Designing a minibinder against a Sneathia HTH cro/C1-type domain

The target, an HTH cro/C1-type domain-containing protein from Sneathia, perhaps represented by just one domain: MKYKYQNLKDTIKEKGYMLEYIARELGISPITLNSKIKGTCPFKLPEMYKIIDTLDLKKEDILNIFFEIKSH

The starting minibinder, 94 residues long: SEEEEFEEEIEEAEEAVKGLSPKGKKQVEKIIAAFKKGSKDQFEKAFDAMIAFMKPFSKEAGEKDEKDQELVQKIFEKIFGNPAVQKALAKILQ

The two are predicted to dock like this:
């Protein structure tokens, strides 16, 4: 079964971050972060912004990750 | 049709923004107005304005701001979840 935010999970790994680190930045547990990435728990706006800032996401990345808009 | 669904969603967003406190209401209205115009340039400006608007909410203020954040989140999710908006933004990524 594919995660709702699989592109986010892949991007975290590609940039060399641990999920635990991202969860700490958001102020949530790694279990909670995994649930949000799966799509069983929604991201809040402050959490989305923190991910954008922490990963230094560009406009294209934000659209692909959080809004499921692909460039091709 | 996609145009009818988009217009309905914009009307719902305009109504929902009336429930916001004054703190961010004007900025969200500006973002919605840009999406309503529907040009490529306006979609890009609205997206950039949305990202810039999210930064103040990440600072976490009081309990009143949480209700505004939930309303704003619903408004943005409805607009960006719309197929016409997604199609227009996908062209920008080309």
């Amino acid at each position: 079964m594919k995660y709702k935010y699989q592109n986010l999970k892949d991007t975290i790994k590609e940039k060399g971050y641990m999920l635990e680190y991202i969860a700490r930045e958001l102020g949530i547990s790694p279990i909670t972060l995994n649930s949000k990435i799966k799509g069983t728990c929604p991201f809040k706006l402050p959490e989305m912004y923190k991910i954008i800032d922490t990963l230094d996401l560009k406009k294209e990345d934000i659209l692909n990750i959080f809004f499921e808009i692909k460039s091709h | 049709s996609e145009e009818e669904e988009f217009e309905e969603e914009i009307e719902e967003a305009e109504e929902a923004v009336k429930g916001l406190s004054p703190k961010g209401k004007k900025q969200v209205e500006k973002i919605i107005a840009a999406f309503k115009k529907g040009s490529k340039d306006q979609f890009e400006k609205a997206f950039d304005a949305m990202i810039a608007f999210m930064k103040p909410f990440s600072k976490e203020a009081g309990e009143k701001d949480e209700k505004d954040q939930e309303l704003v989140q619903k408004i943005f999710e409805k607009i960006f979840g719309n197929p016409a908006v997604q199609k227009a933004l996908a062209k920008i990524l080309q």

The target site combines helical residues, including L45, P46, M48, Y49, K59, I62 and L63, with loop residues such as Y5, F43, K44, F67 and I69. Nothing here is measured in a lab: every structure and every effect is computed. Each candidate makes a few replacements in the parent, the best design so far, and is compared with it.

1. E77→Q with A90→K is a predicted gain for binding. The starting design cannot be placed reliably on the target, but this candidate can. Q77 in helix 4 rests against target F67, while K90 in helix 5 grazes target L63, N64 and I69. A neutral amide may suit the aromatic neighbour better than a carboxylate, though neither replacement is tested alone. This candidate becomes the parent.

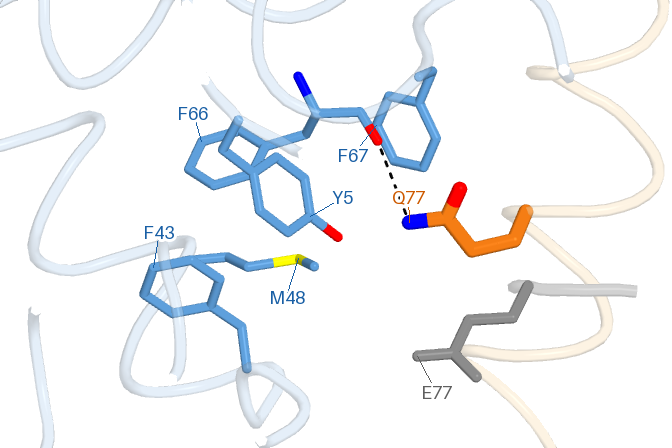
E77→Q beside target Y5, F66 and F67, with the old side chain gray, the new one orange and target residues blue. In every panel, a dashed line is a polar contact in that particular model; the text follows the consensus of the predictions, so the two can differ.

2. With G81→S and Q86→N, the binder is predicted to bind more readily. Position 81 gives up a backbone hydrogen bond to target K70 and now brushes target F67, E68 and I69. The shorter N86 keeps the hydrogen bond to target F67's backbone and the contact with target I69. Binder F76 and K90 settle against target L45 and L63, respectively, so better overall seating may explain the gain. Both replacements are kept.

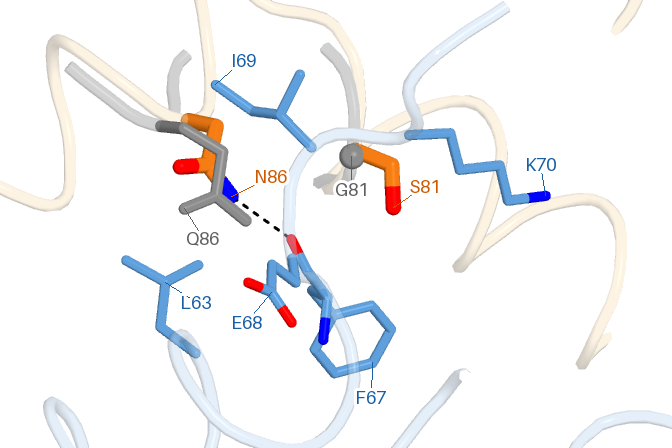
Q86→N and G81→S with target L63, F67, E68, I69 and K70.

3. The model suggests that Q73→Y, F76→Y and P83→L leave affinity far lower than before. No reliable pose remains. In the parent, Q73 lies against target L45 and M48, F76 meets target L45, and P83 skims target I69. Extra bulk at 73 or a hydroxyl at 76 may fit this nonpolar patch poorly. The parent stays.

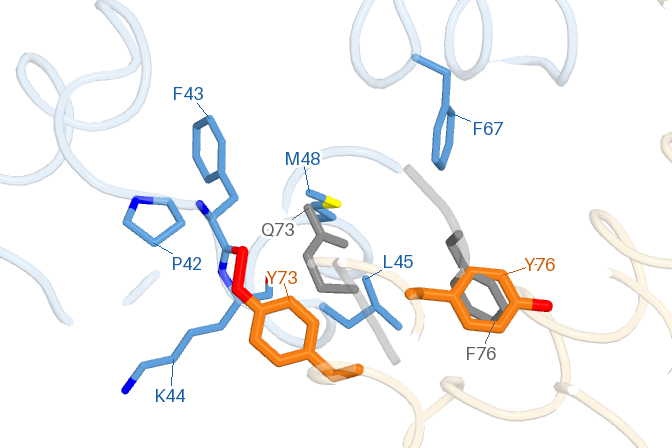
Q73→Y and F76→Y near target F43, L45, M48 and F67.

4. All told, the A49→K, Q69→D, I79→L variant is expected to bind more strongly. Binder positions 49 and 79 make no lasting target contact before or after. Position 69, in helix 4, moves from target P46 to target K44 and L45, hydrogen-bonding to the latter's backbone. A short carboxylate suits a backbone NH next to a lysine, which plausibly helps. Binder N86 also reaches target L63. All three replacements carry forward.

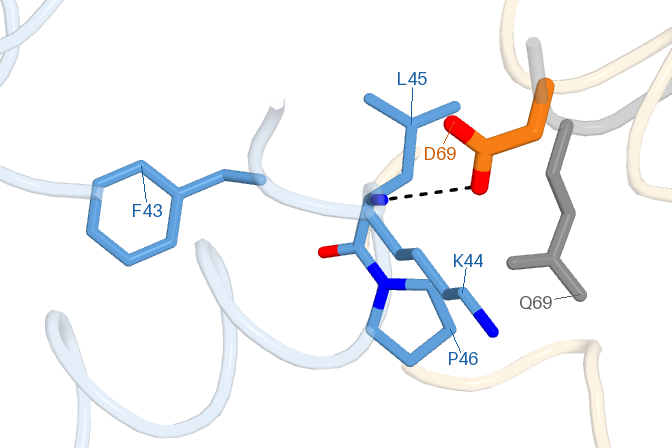
Q69→D beside target F43, K44, L45 and P46.

5. Should the binder carry E44→L and F76→E, its predicted affinity will fall sharply. The complex loses its defined arrangement. Leucine cannot keep binder E44's salt bridge to target K59, and glutamate puts a charge where F76 meets the ring of target F67. Either could be costly, and both are dropped.

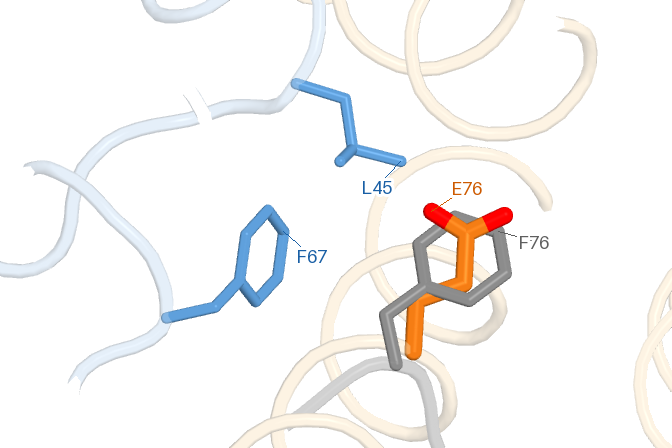
F76→E with target L45 and F67, the variant laid onto the parent's pose.

6. If the binder is given E9→I, I51→Y and M54→V, it is predicted to bind far worse. The model no longer settles on a pose. Binder E9 lies outside the interface, but in helix 3, I51 fits against target K59 and I62, and M54 spans target L45, M48 and Y49. Tyrosine may crowd the first spot and valine underfill the second. The parent is unchanged.

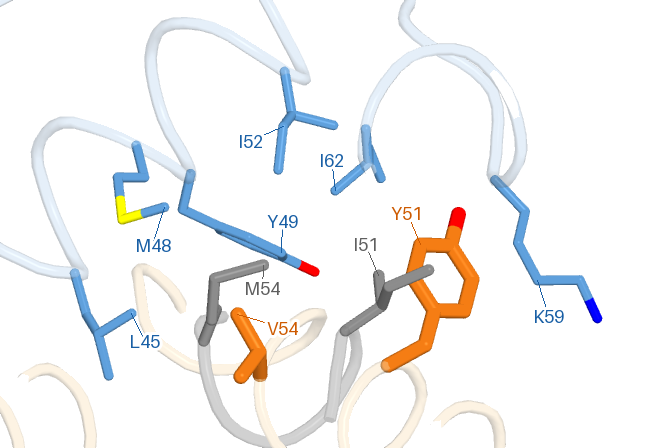
M54→V and I51→Y among target L45, M48, Y49, I52, K59 and I62.

7. The combination of E9→L, K55→M and F76→Y is a large predicted loss for binding. Its placement on the target is uncertain. In the parent, K55 lies along target Y49 and F76 against target F67. Methionine removes a charge that may favor the tyrosine ring, but positions 9 and 76 have also changed in earlier losses, so the cause is unresolved. None is kept.

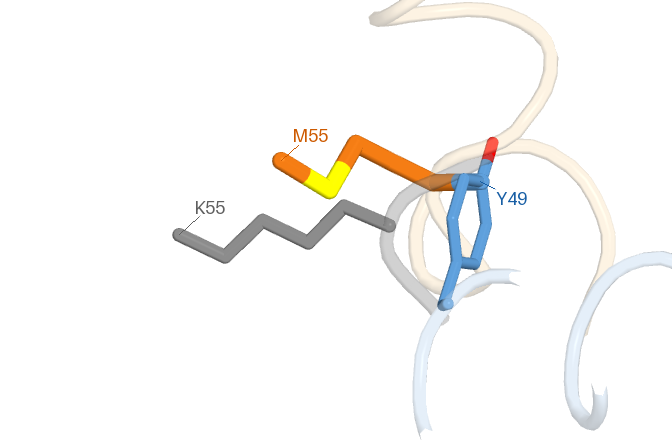
K55→M next to target Y49.

8. Carrying A33→S, S39→T and Q73→V, the binder is expected to bind more readily. Positions 33 and 39 stay clear of the target. V73 gives up glutamine's hydrogen bond to the backbone of target F43 but still meets target L45 and M48, where a compact nonpolar group plausibly fits well. Binder Q77 gains a hydrogen bond to target Y5 and binder E70 reaches target P42, although D69 loses its backbone bond. This is the new parent.

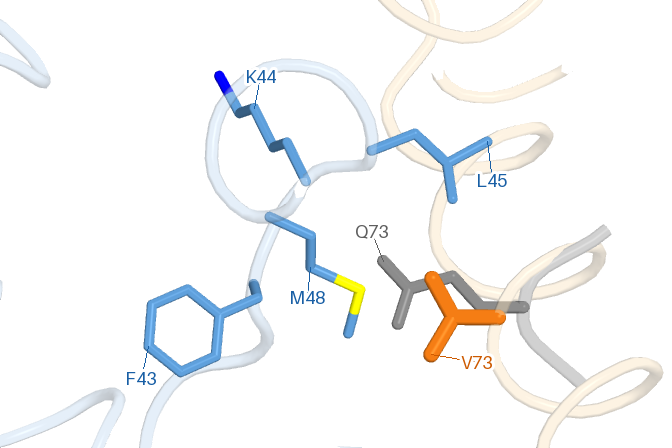
Q73→V with target F43, K44, L45 and M48.

9. The model suggests that E29→Q and M54→I leave affinity much lower. Position 29 is off the interface in both designs. I54 still meets target L45 and Y49 but misses target M48, and binder P56 parts from target Y49. Methionine's long, flexible chain probably reaches where a branched one cannot. The parent stands.

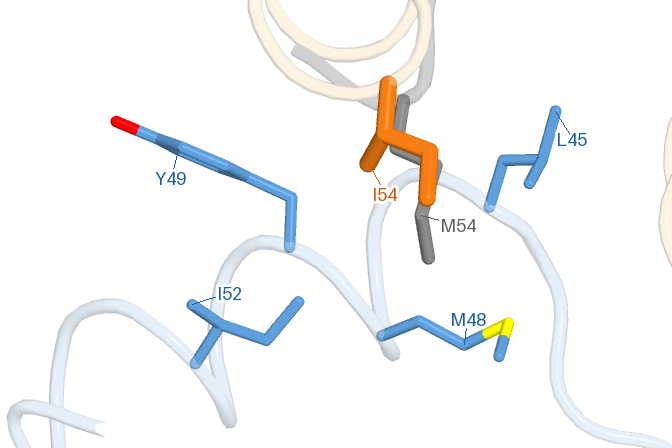
M54→I against target L45, M48, Y49 and I52.

10. Overall, the I51→A, K90→H variant is modelled as binding far more weakly. H90 improves on lysine's glancing contacts, resting on target L63 and hydrogen-bonding to target N64. Alanine, however, loses I51's hold on target K59 and I62. The vacated space likely costs more than the new bond returns, and the candidate is discarded.

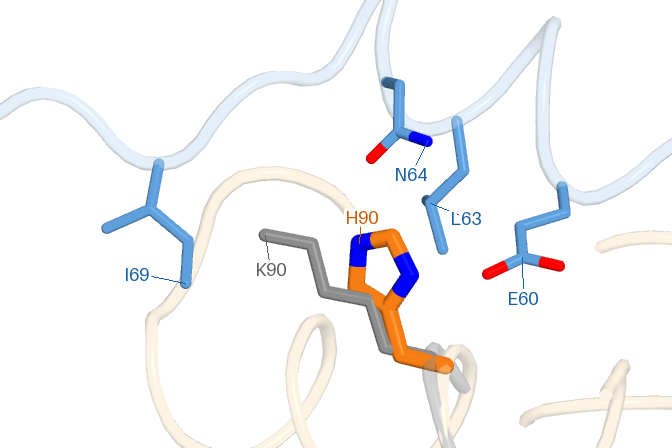
K90→H near target E60, L63, N64 and I69.

11. Should the binder carry K49→A and V73→K, its affinity is expected to drop steeply. Binder position 49 still has no target partner. K73 contacts target F43 and L45 and restores the bond to F43's backbone, but leaves target M48. Binder F53, P56 and E70 lose contacts too, while D69 regains its backbone bond. Added hydrogen bonds apparently do not make up for a charge beside this nonpolar patch. The parent is retained.

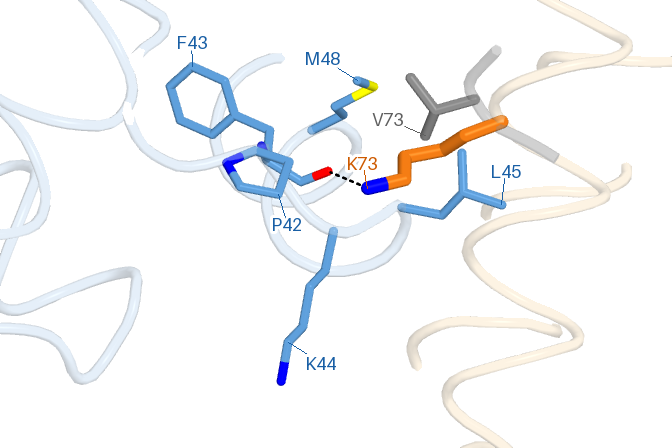
V73→K with target P42, F43, K44, L45 and M48.

12. Given M54→L and Q77→F, the binder will likely bind far worse, according to the model. No dependable pose emerges. Leucine shortens the side chain that spans target L45, M48 and Y49. Phenylalanine cannot reproduce Q77's hydrogen bonds to target Y5 and the backbone of target F66. Both changes may contribute, and neither is kept.

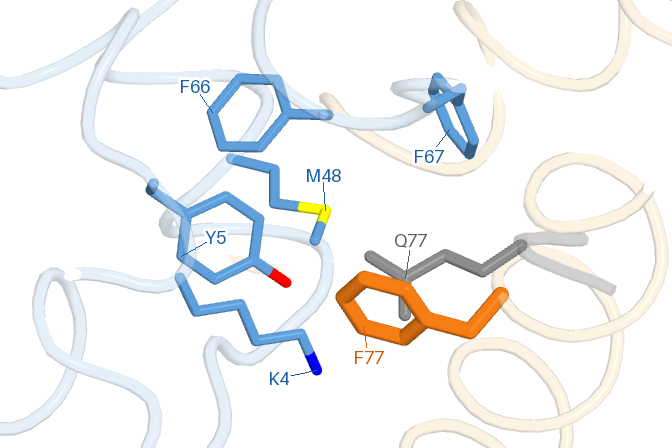
Q77→F near target Y5, F66 and F67, the variant laid onto the parent's pose.

13. Together, G24→W, P56→Y and G62→T are a predicted gain for binding. None of the new residues holds a contact with the target, and position 56 even loses target Y49. Instead, binder M54 reaches target I52 and binder F57 meets target L45 and P46, while binder F53 and E70 lose contacts. Replacing a helix 3 proline and two loop glycines may reshape the scaffold, but the contacts do not establish a cause. The candidate becomes the parent.

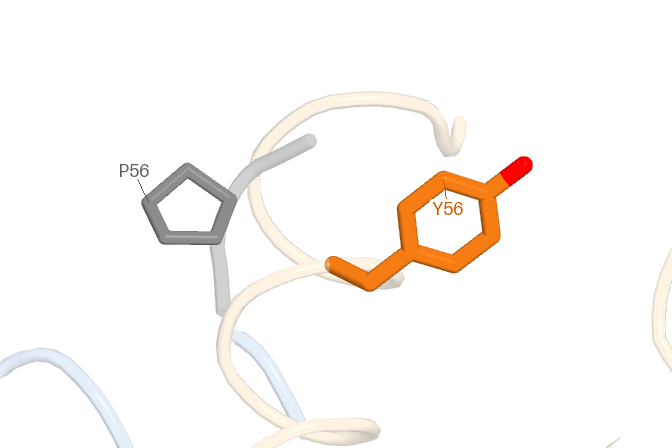
P56→Y, with the old binder laid onto the new pose and no target residue close enough to draw.

14. With D48→Y and F80→L, the binder is predicted to bind less readily. Y48 leans on target K59 but cannot form aspartate's salt bridge, and binder E44's bridge to that lysine goes too. L80 keeps target F67 and adds target L63, yet binder F47 and M50 lose F67. Weaker charge pairing and a loosened aromatic cluster could each explain the result. The parent stays.

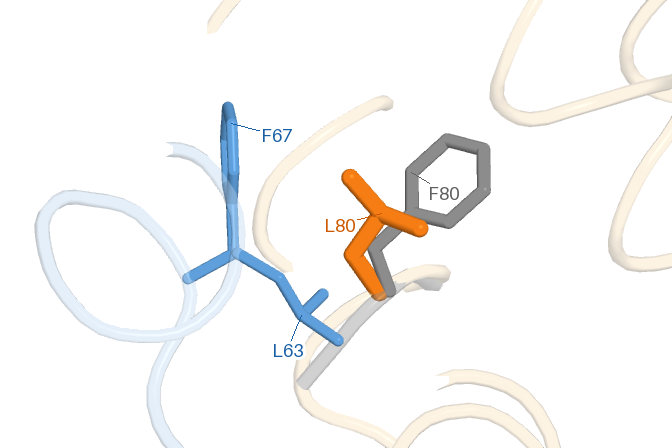
F80→L beside target L63 and F67.

15. The model suggests that F53→N and P83→A leave affinity far below the parent's. Position 53 loses a faint contact with target L45, and alanine only grazes target I69, where proline sat snugly. Binder M54 loses target I52 and binder F57 loses target L45 and P46, despite new contacts from binder W24 and S58. F53 may help support helix 3's position. Both replacements are dropped.

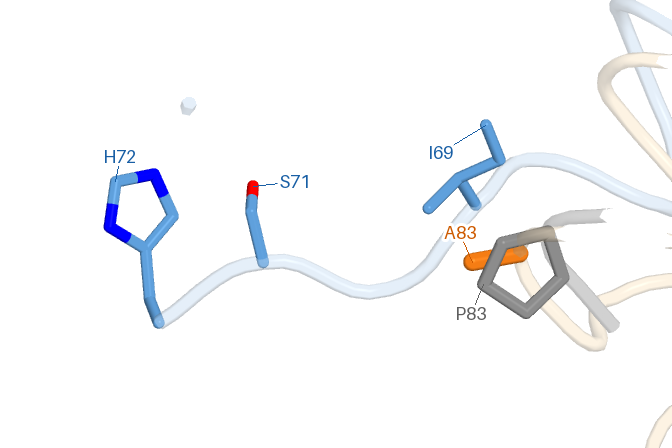
P83→A near target I69, S71 and H72.

16. Taken together, the F47→N, E66→Q variant is expected to bind more weakly. Binder F47 nestles among target K59, I62, L63 and F67, whereas the small, polar asparagine only skims K59 and L63. Q66 loses the salt bridge to target K44, and binder E44's bridge to target K59 also disappears. Lost nonpolar burial and lost charge pairing probably both matter. The parent holds.

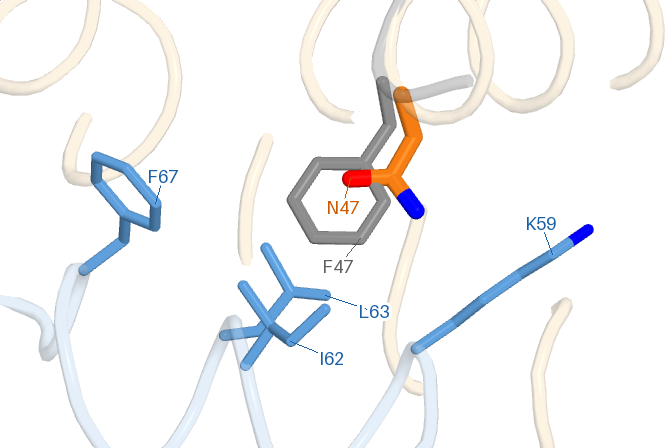
F47→N among target K59, I62, L63 and F67.

17. Should the binder carry S58→V and Q77→F, its computed affinity will fall. V58 keeps target P46 and adds target Y49. F77 turns toward target K70, giving up target F67 and the hydrogen bonds to target Y5 and F66. A pose survives here, but the extra nonpolar contact seems a poor trade for those bonds. Neither replacement is kept.

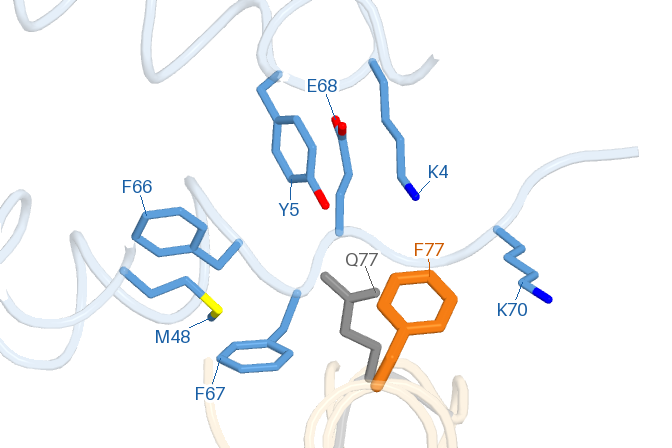
Q77→F with target Y5, F66, F67 and K70.

18. If the binder is given S58→Y, Q77→W and S81→V, it is predicted to bind much worse. The model cannot place it with any certainty. Tyrosine may crowd target P46, tryptophan removes Q77's amide, and valine may disrupt the hydrogen bonds that S81 makes to the backbone of target F67 and E68. The parent remains.

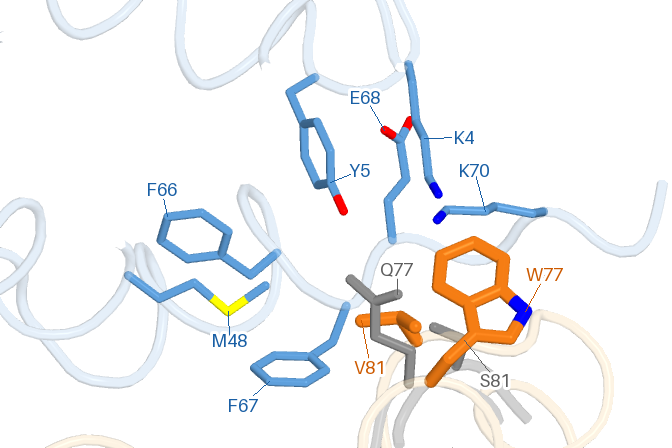
Q77→W and S81→V near target Y5, F66, F67 and E68, the variant laid onto the parent's pose.

Candidate 13 is the best design overall, with a confidently modelled interface and far better predicted binding than the start: SEEEEFEEEIEEAEEAVKGLSPKWKKQVEKIISAFKKGTKDQFEKAFDKMIAFMKYFSKEATEKDEKDDELVVKIFQKLFSNPAVNKALKKILQ

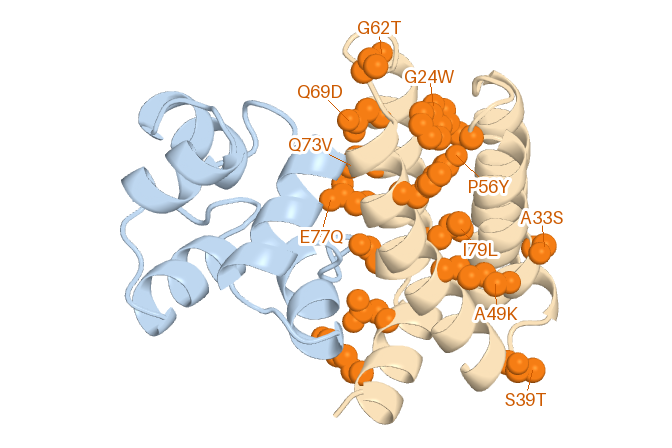
The final complex, with the target pale blue, the binder pale orange and side chains that differ from the start as orange spheres.

Because replacements come in groups, lessons about single positions are inferences. The predictions favor a nonpolar core on binder helices 3 and 4. Aromatic F47 and F80 meet target F67, and medium-sized I51 fits against target K59 and I62. Flexible M54 spans target L45, M48, Y49 and I52, with F57 and compact V73 helping to cover L45. In helix 5, P83 rests on target I69.

Around that core, the predictions favor matched polar groups. Acidic binder E44 and D48 pair with target K59, and binder E66 with target K44. Binder D69 bonds to the backbone of target L45, while Q77, S81 and N86 bond to the target backbone from F66 to E68, Q77 also engaging target Y5.

The modelled losses argue against branched residues at binder position 54, alanine or tyrosine at 51, lysine or tyrosine at 73, aromatics at 77, and removing the acids that face the target's lysines. F53 and F76 also seem worth keeping despite their slight or intermittent contacts, since every candidate that replaces either is predicted to bind far worse.